Fitting a minibinder to the helices of a zinc ribbon domain protein

A site built from helices poses a problem of shape and solvation. Its exposed hydrocarbon side chains reward a partner that covers them closely, but the polar groups among them are costly to bury unless they find new hydrogen bonds. Here such a site belonged to a zinc ribbon domain protein, and the partner was a 64-residue minibinder. All structures and binding effects below were predicted by computation, and none was measured.

Target sequence: MLPEFLSATSAIKSSLEIIKAIQEIKDTSQIQQKTIELNSIILDLQNSLFSLRDAHADITNRHAELEKEMRNIREQKTQFKRYVLHQLPMGGFVYRYQPTRNDHTPAHDICTNCMSNGKKSILQKETRCFAAFGDETISSEYLVCPMCKHEILSSKT

Starting binder sequence: MLKKEFKEFLEAIKKIAGTEEQKEIVDEFIEALDNSDDENLFDDMIDIADKFKILIKLQNGLTS

The predicted pose of the binder on its target:
Amino acid sequence: MLPEFLSATSAIKSSLEIIKAIQEIKDTSQIQQKTIELNSIILDLQNSLFSLRDAHADITNRHAELEKEMRNIREQKTQFKRYVLHQLPMGGFVYRYQPTRNDHTPAHDICTNCMSNGKKSILQKETRCFAAFGDETISSEYLVCPMCKHEILSSKT
Amino acid sequence: MLKKEFKEFLEAIKKIAGTEEQKEIVDEFIEALDNSDDENLFDDMIDIADKFKILIKLQNGLTS
């Protein structure tokens, strides 16, 4: 329970006790003294209500921030919805785009490391050629993440 | 919850009011509280508390 709420409730209850005491007093001078005391407690109540209003506004703002964060998380999940974990022939893992009907998006794979951090990074092909025995050249194809620089061997000729 | 307790406070004030005019003023405070929505509740309670301080001062002055 918020301290500001308890403070406001306590001030109201103290004011009620003073009001009940005033009901039993017939002396005008004593009523005026109790009224002065009541005014002091009403000032405390007003200060507690200001504090409570501020606390309520803070909670409302934090709730709105959490709702915004939840929307961002849902949008990120929607962003990655069409990607399925795929194992490449040499054993590495990527997230591969799964197109829907009438989807003109080109085929691509994204980095698993960046996806785990909520980042979409499309892997770029890089071909590396090396001389091998005899006249044949060995060609290795890598998928390279431009964001985190992770490299995945995708094929070998 | 705080709205209900504040309303009980206003009703107790109404019982100790010395004149029908003061009771009518407190009834106006109660109506304003009842009509207050969640968005304005604390602002409305703060305003009522401020007006009640003025009413206390007028009760001591005994001027019409």
């Amino acid at each position: 329970m918020l301290p500001e709420f308890l403070s406001a409730t306590s001030a109201i209850k103290s004011s009620l006790e003073i009001i009940k005491a005033i009901q039993e007093i017939k002396d005008t001078s004593q009523i005026q003294q109790k009224t002065i005391e009541l005014n002091s407690i009403i000032l405390d109540l007003q200060n507690s209500l200001f504090s409570l209003r501020d606390a309520h506004a803070d909670i409302t703002n934090r709730h709105a921030e959490l709702e915004k964060e939840m929307r961002n998380i849902r949008e990120q999940k929607t962003q990655f919805k069409r990607y399925v974990l795929h194992q490449l022939p040499m054993g590495g893992f990527v997230y591969r785009y799964q197109p829907t009907r009438n989807d003109h998006t080109p085929a691509h794979d994204i980095c698993t490391n960046c996806m785990s951090n909520g980042k979409k990074s499309i892997l770029q092909k890089e071909t590396r050629c090396f001389a091998a025995f005899g006249d044949e050249t060995i060609s290795s194809e890598y998928l390279v993440c431009p964001m985190c620089k992770h490299e995945i061997l995708s094929s070998k000729t | 919850m705080l709205k209900k307790e504040f309303k009980e406070f206003l009703e107790a004030i109404k019982k100790i009011a010395g004149t029908e005019e003061q009771k009518e003023i407190v009834d106006e405070f109660i109506e304003a509280l009842d009509n207050s929505d969640d968005e304005n509740l604390f602002d409305d309670m703060i305003d009522i508390a401020d007006k009640f301080k003025i009413l206390i001062k007028l009760q001591n002055g005994l001027t019409s």

In the starting model, the binder's first helix lay along the target from Phe5 to Gln23, and its third helix followed the target from Leu38 to His56. Each trial made one or more swaps in the incumbent, the best binder so far, and was judged against it.

1. For the Phe6Leu/Asp50Leu/Ile56Val variant, binding was predicted to be worse. Binder Phe6 had rested against target Ile12 and Leu45, Ile56 had met target Leu38, and Asp50 had grazed target Gln46. Shrinking two hydrophobic side chains may have loosened the fit, but the variant could not be placed reliably, so its contacts were unknown.

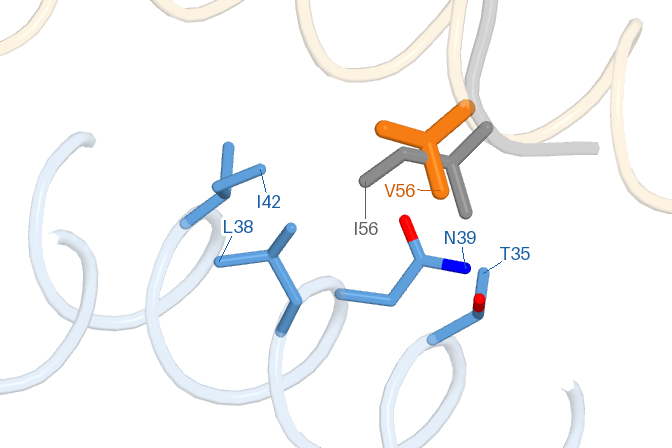
Ile56Val is shown near target Thr35, Leu38, Asn39 and Ile42, with the old side chain gray, the new one orange and target residues blue. Throughout, dashed lines are the polar contacts of just the one model drawn; the text goes by what most predictions agree on, which may be fewer bonds.

2. Our calculations indicated that Leu2Arg/Met45Leu/Asp50Tyr disfavored complex formation. Binder Leu2 had covered target Phe5 and Ala8, and Met45 had leaned on target Leu49. No dependable arrangement emerged. Charged arginine plausibly suited that nonpolar patch poorly, though the other swaps could share the blame.

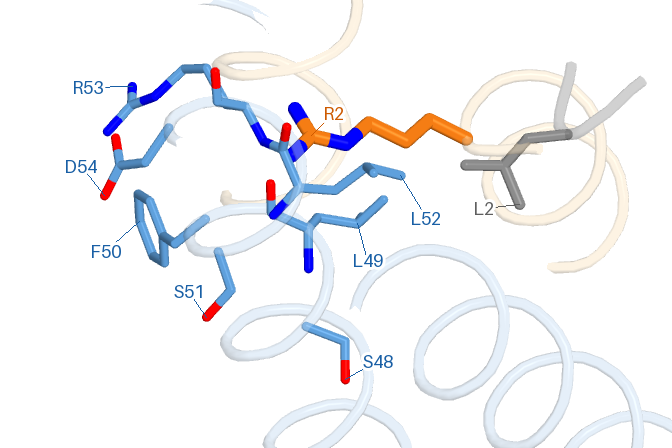
Leu2Arg is shown with target Ser48 through Asp54, the variant overlaid on the incumbent's pose.

3. For Glu5Thr/Lys15Phe/Asp43Asn, binding was expected to be weaker than the incumbent's. Binder Glu5 and Lys15 had only skimmed the target, whereas Asp43 had formed a salt bridge with target Arg53. Asparagine lacks the charge for that pairing, a possible cause that the uncertain model could not confirm.

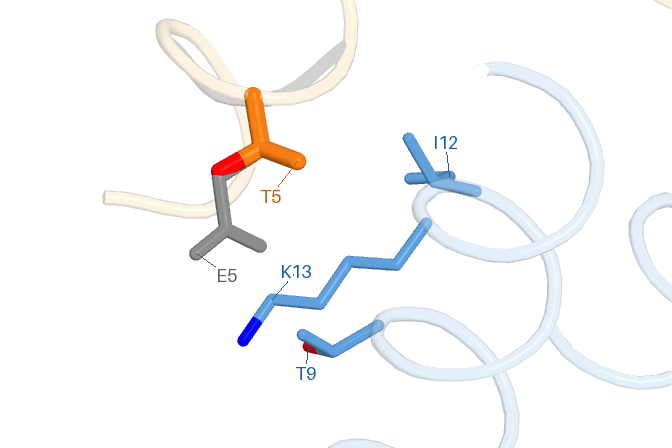
Glu5Thr is shown with target Thr9, Ile12 and Lys13.

4. Under Leu2Ile/Ala12Leu/Ile46Leu, the predicted interface became weaker. Binder Ile46 had nestled among target Leu49, Phe50 and Arg53, and Ala12 had touched target Ile19. All the replacements were hydrophobic, yet the variant found no clear placement, suggesting that size and branching mattered too.

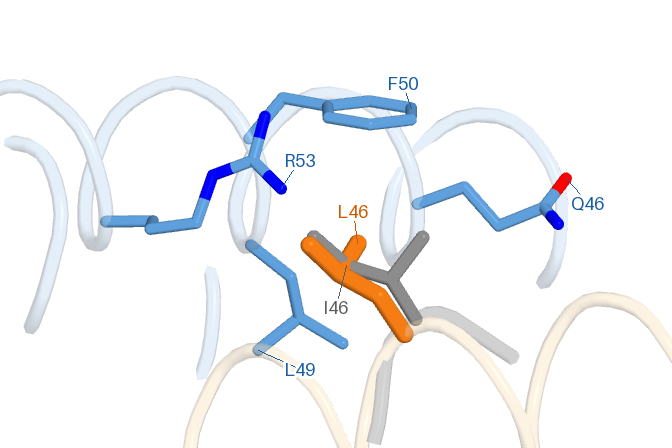
Ile46Leu is shown with target Gln46, Leu49, Phe50 and Arg53.

5. Phe9Tyr/Ala12Gly/Ile13Val was worth a look because it impaired predicted binding. All three original residues had contacted target Ile19, with Phe9 also reaching target Ser15, Leu16 and Ile42. The new geometry was unresolved. A buried hydroxyl, thinner packing or glycine's tendency to destabilize helices could each have contributed.

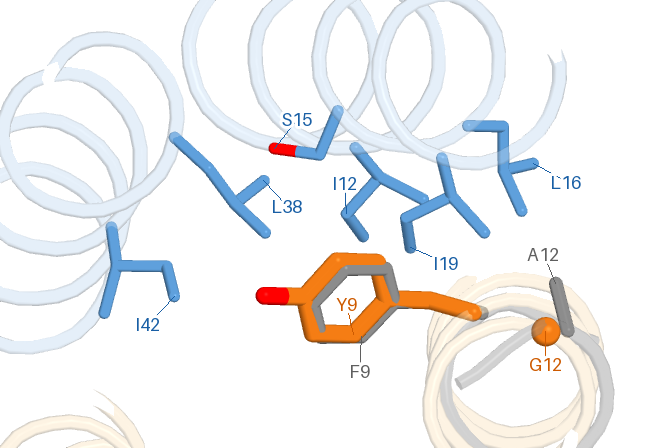
Phe9Tyr and Ala12Gly are shown with target Ser15, Leu16, Ile19 and Ile42.

6. The Leu2Asp/Phe6Leu/Ala12Ile variant was modelled as binding worse, and its contacts could not be assigned. Aspartate put a charge at the position that had covered target Phe5 and Ala8, while the aromatic ring beside target Ile12 and Leu45 was again removed. Neither effect could be separated from the added bulk at binder position 12.

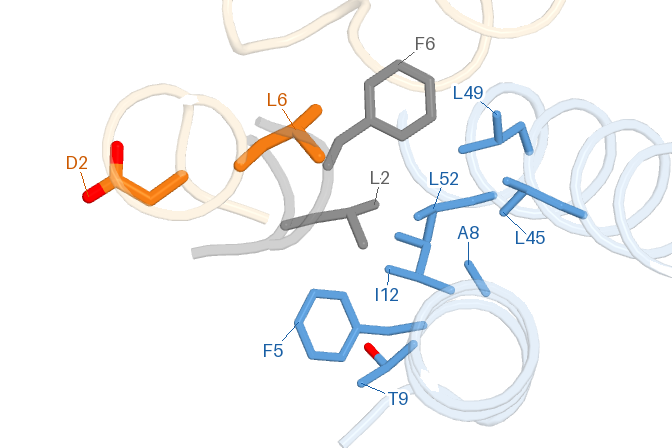
Leu2Asp and Phe6Leu are shown with target Phe5, Ala8, Ile12 and Leu45, the variant overlaid on the incumbent's pose.

7. Our calculations indicated that Glu5Ile/Phe6Tyr/Asp43Ser disfavored the complex. Serine removed the charge that had paired with target Arg53, and tyrosine added a hydroxyl to a ring with hydrocarbon neighbors. Without a trustworthy structure, both remained only plausible causes.

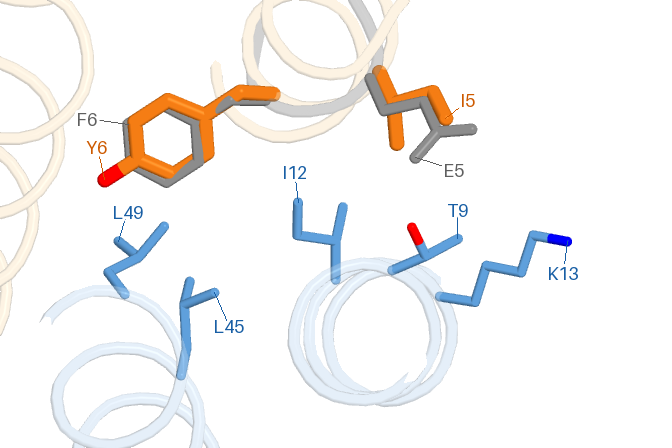
Phe6Tyr and Glu5Ile are shown with target Thr9, Ile12, Lys13 and Leu45.

8. For Leu2Glu/Phe6Tyr/Asp50Glu, expected binding was weaker than the incumbent's. Binder positions 2 and 6 had both faced nonpolar target surface and both became more polar, which may have made them costlier to bury. The variant had no well-defined position on the target, and the starting design remained the incumbent.

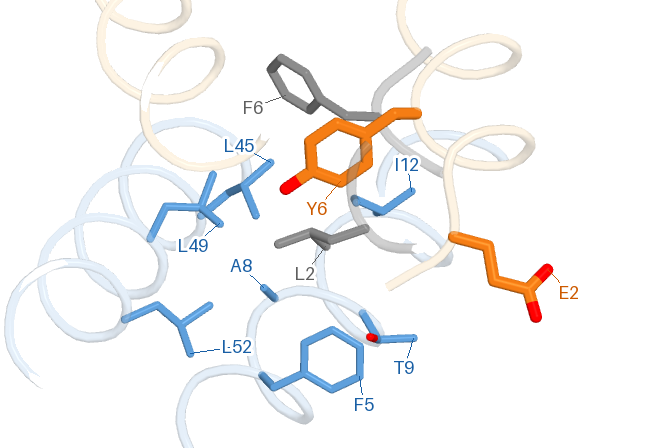
Leu2Glu and Phe6Tyr are shown with target Phe5, Ala8, Ile12 and Leu45.

9. Under Glu5Gln/Lys53Met/Thr63Leu, the predicted interface became far stronger. Binder Met53 gave up lysine's hydrogen bond to target Gln46 but kept target Ile42 and Leu43 and added Asn39. Binder Gln5 settled against target Thr9 and Ile12, and Leu63 reached target Ile22, where threonine had made no lasting contact. Methionine probably suited its greasy surroundings by offering reach without charge, although its contribution was not isolated. All three swaps were carried forward.

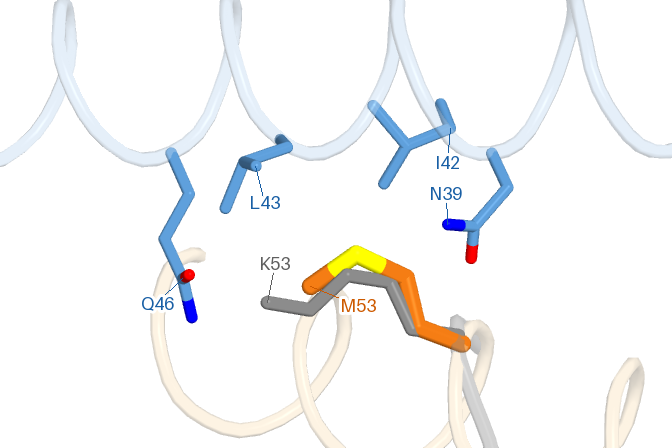
Lys53Met is shown with target Asn39, Ile42, Leu43 and Gln46.

10. Leu2Gln/Phe52Trp/Met53Phe merited a look because it greatly impaired predicted binding. Binder Phe52 and Met53 had both pressed against target Ile42, so enlarging them together may have crowded it. Glutamine also replaced the leucine beside target Phe5. No reliable complex was available to distinguish these explanations.

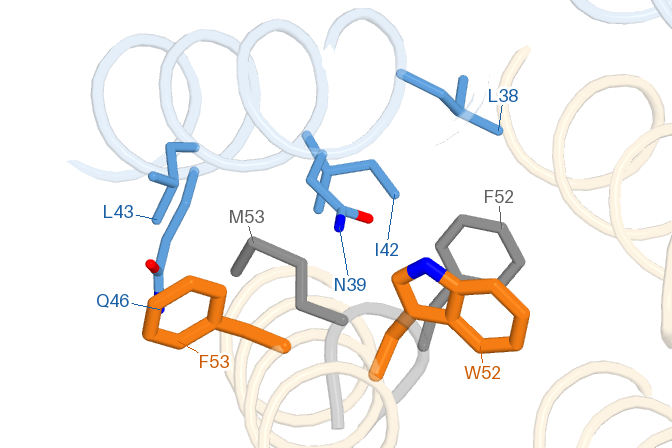
Met53Phe and Phe52Trp are shown with target Leu38, Asn39, Ile42 and Leu43.

11. For the Phe9Leu variant, binding was predicted to be better. Phenylalanine had spanned target Ser15, Leu16, Ile19, Leu38 and Ile42, whereas leucine met target Ile12, Ser15 and Leu16. Binder Ile16 gained target Ile22, while binder Phe6 lost target Ile12 and binder Ile13 lost target Ile19. This lone swap earned the credit, perhaps because a smaller side chain let the helix seat more comfortably, and it entered the incumbent.

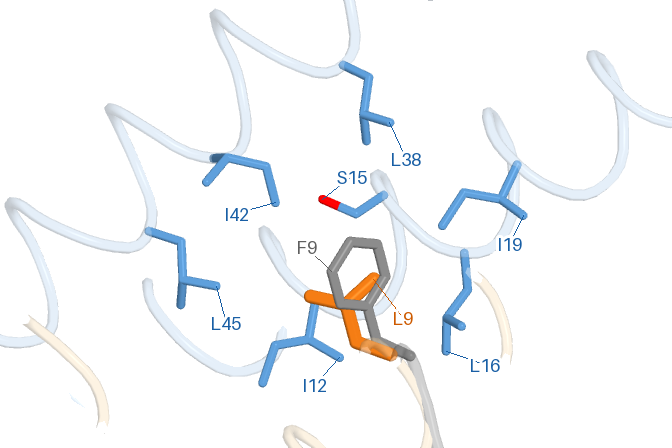
Phe9Leu is shown with target Ile12, Ser15, Leu16 and Ile19.

12. Our calculations indicated that Gln5Glu was roughly neutral toward complex formation. Both side chains lay against target Ile12. Since restoring the original glutamate made little difference, the gain in trial 9 probably came from Lys53Met, Thr63Leu or both. The incumbent kept Gln5.

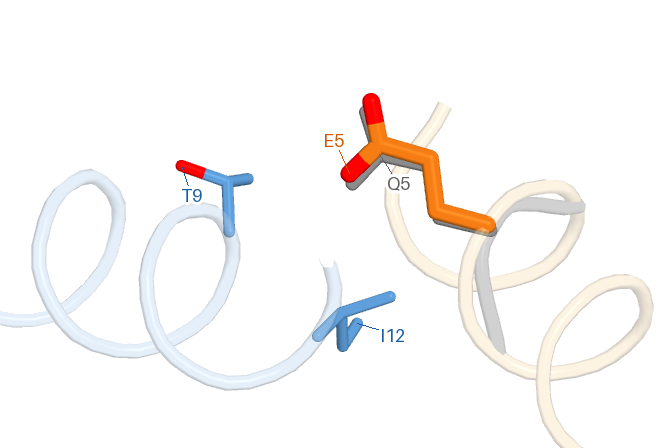
Gln5Glu is shown with target Thr9 and Ile12.

13. For Phe42Gln/Asp50Glu/Lys57Arg, binding was expected to be far weaker than the incumbent's. Binder Phe42 had covered target Leu52, Arg53 and His56, of which glutamine retained only Leu52. Binder position 50 still only brushed target Gln46, and position 57 lost a marginal contact with target Asn39. Loss of the broad aromatic face was the likeliest cause, though it was not tested alone.

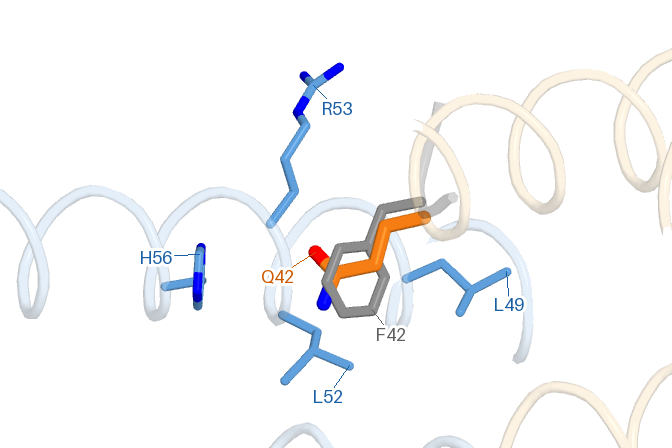
Phe42Gln is shown with target Leu49, Leu52, Arg53 and His56.

14. Under Gln22His/Ile56Leu/Lys57Arg, the modelled interface became stronger. Binder Leu56 kept isoleucine's contacts with target Thr35 and Asn39 and added Leu38, while binder Ile13 regained target Ile19. Binder position 22 still made no sustained contact, and position 57 stayed at the fringe of target Asn39. Leucine's different branching may have improved the fit, but the gain belonged to the set, which was carried forward.

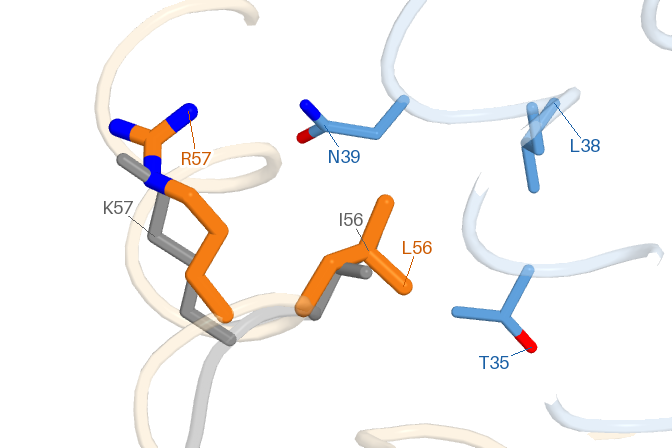
Ile56Leu and Lys57Arg are shown with target Thr35, Leu38 and Asn39.

15. Lys15Ser/Asp50Glu/Phe52Ile was worth a look because it improved predicted binding. Binder Ser15 and Glu50 made new hydrogen bonds to target Gln23 and Gln46, respectively, and backbone hydrogen bonds linked binder Met53 to target Asn39 and binder Asn60 to target Gln32. In exchange, binder Ile52 only grazed target Ile42, where phenylalanine had covered it and Leu38. The binder also lost contact with target Ala8 and Leu16, and its Gln5 traded a hydrogen bond to target Thr9 for packing. The polar gains may have outweighed these losses, and all three swaps joined the incumbent.

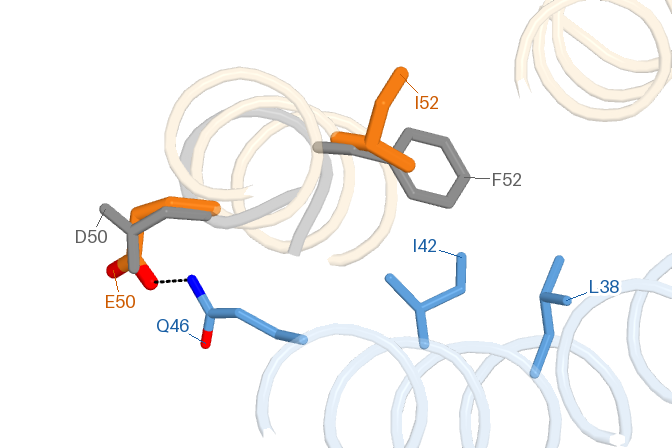
Phe52Ile and Asp50Glu are shown with target Leu38, Ile42 and Gln46.

16. The Glu50Ser variant was predicted to bind about as well as the incumbent. Serine preserved the hydrogen bond to target Gln46, suggesting that this neutral amide did not need a charged partner. The incumbent retained Glu50.

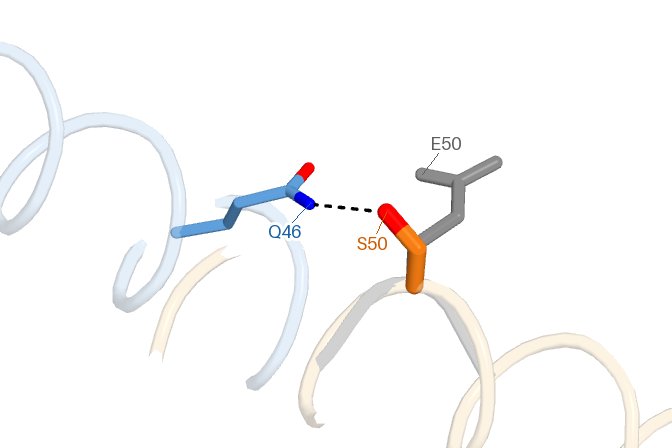
Glu50Ser is shown with target Gln46.

17. Our calculations indicated that Gln5Lys/Glu8Arg/Met53Ile strongly disfavored complex formation. The binder adopted a different pose. Its position 53 left target Asn39, Ile42 and Leu43 for Asp44 and Leu45, position 5 left target Thr9 and Ile12 for Ala21, and Arg8 formed a salt bridge with target Glu17. Either the new positive charges or isoleucine's branching near the backbone might have upset the earlier fit.

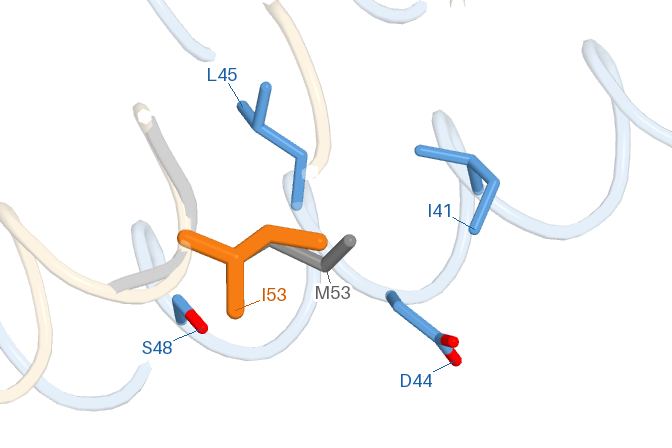
Met53Ile is shown with target Ile41, Asp44, Leu45 and Ser48, the incumbent overlaid on the variant's pose.

18. For Leu9Trp/Phe42Leu/Leu56Val, expected binding was far weaker than the incumbent's. The binder again moved. Its Trp9 spread across target Ser14, Ser15, Ile18, Ile42 and Leu45, while Leu42 landed on target Lys34 and Val56 on target Leu45, Ser48 and Leu49, both far from their former partners. Added bulk in one helix and trimmed side chains in the other may together have spoiled the match.

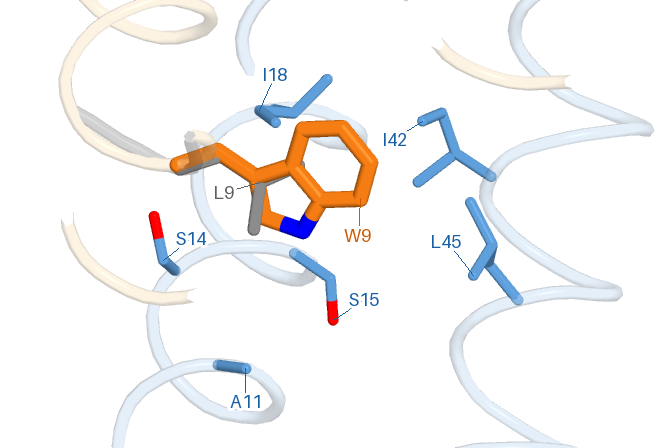
Leu9Trp is shown with target Ser14, Ser15, Ile18, Ile42 and Leu45, the incumbent overlaid on the variant's pose.

19. Under Leu2Asn/Ile46His/Ala49Phe, the predicted interface became far weaker. Binder Leu2 had met target Phe5, Ile46 had covered target Gln46, Leu49 and Phe50, and Ala49 had sat against target Gln46. Polar replacements at hydrophobic contacts and a ring in place of a methyl group were plausible liabilities, but the model was too uncertain to show the new contacts.

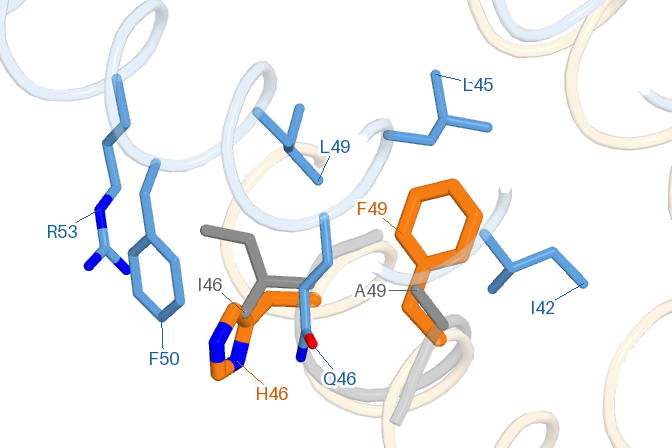
Ile46His and Ala49Phe are shown with target Leu45, Gln46, Leu49 and Phe50.

The best design overall came from trial 15 and was predicted to bind far better than the start, with a confidently modelled interface. It carried Glu5Gln/Phe9Leu/Lys15Ser/Gln22His/Asp50Glu/Phe52Ile/Lys53Met/Ile56Leu/Lys57Arg/Thr63Leu.

Final binder sequence: MLKKQFKELLEAIKSIAGTEEHKEIVDEFIEALDNSDDENLFDDMIDIAEKIMILLRLQNGLLS

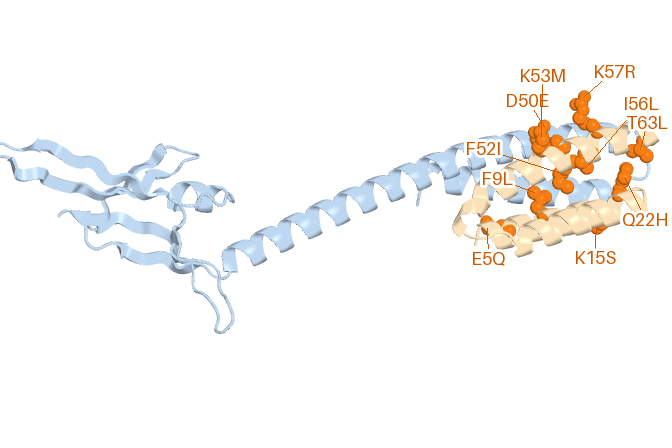
The final complex is shown with the target pale blue, the binder pale orange and the side chains that differ from the start as orange spheres.

The predictions favored closely fitted hydrophobic side chains along both contacting helices. In the binder's first helix, this meant Leu2 on target Phe5, Phe6 on target Leu45, and Ala12 and Ile16 on target Ile19. Leucine over phenylalanine at binder position 9 was the only gain traced to a single swap. In the third helix, the favored design set aromatic Phe42 against target Leu52, Arg53 and His56, Met45 and Ile46 around target Leu49, and flexible, uncharged Met53 over target Ile42 and Leu43. Binder Leu56 met target Leu38, and Leu63 ended up on target Thr28, Ile31 and Gln32.

Around that core, the predictions favored polar partners: binder Asp43 for target Arg53, and binder Ser15, Glu50 and Asn60 for target Gln23, Gln46 and Gln32, respectively. Binder position 50 also tolerated serine, and position 5 glutamate. They disfavored variants that put polar residues at binder positions 2, 42 or 46, replaced Phe6, removed the charge of Asp43, or added bulky rings at positions 9, 49, 52 or 53. Those cautions came from combined swaps, so each remained an inference about its own position.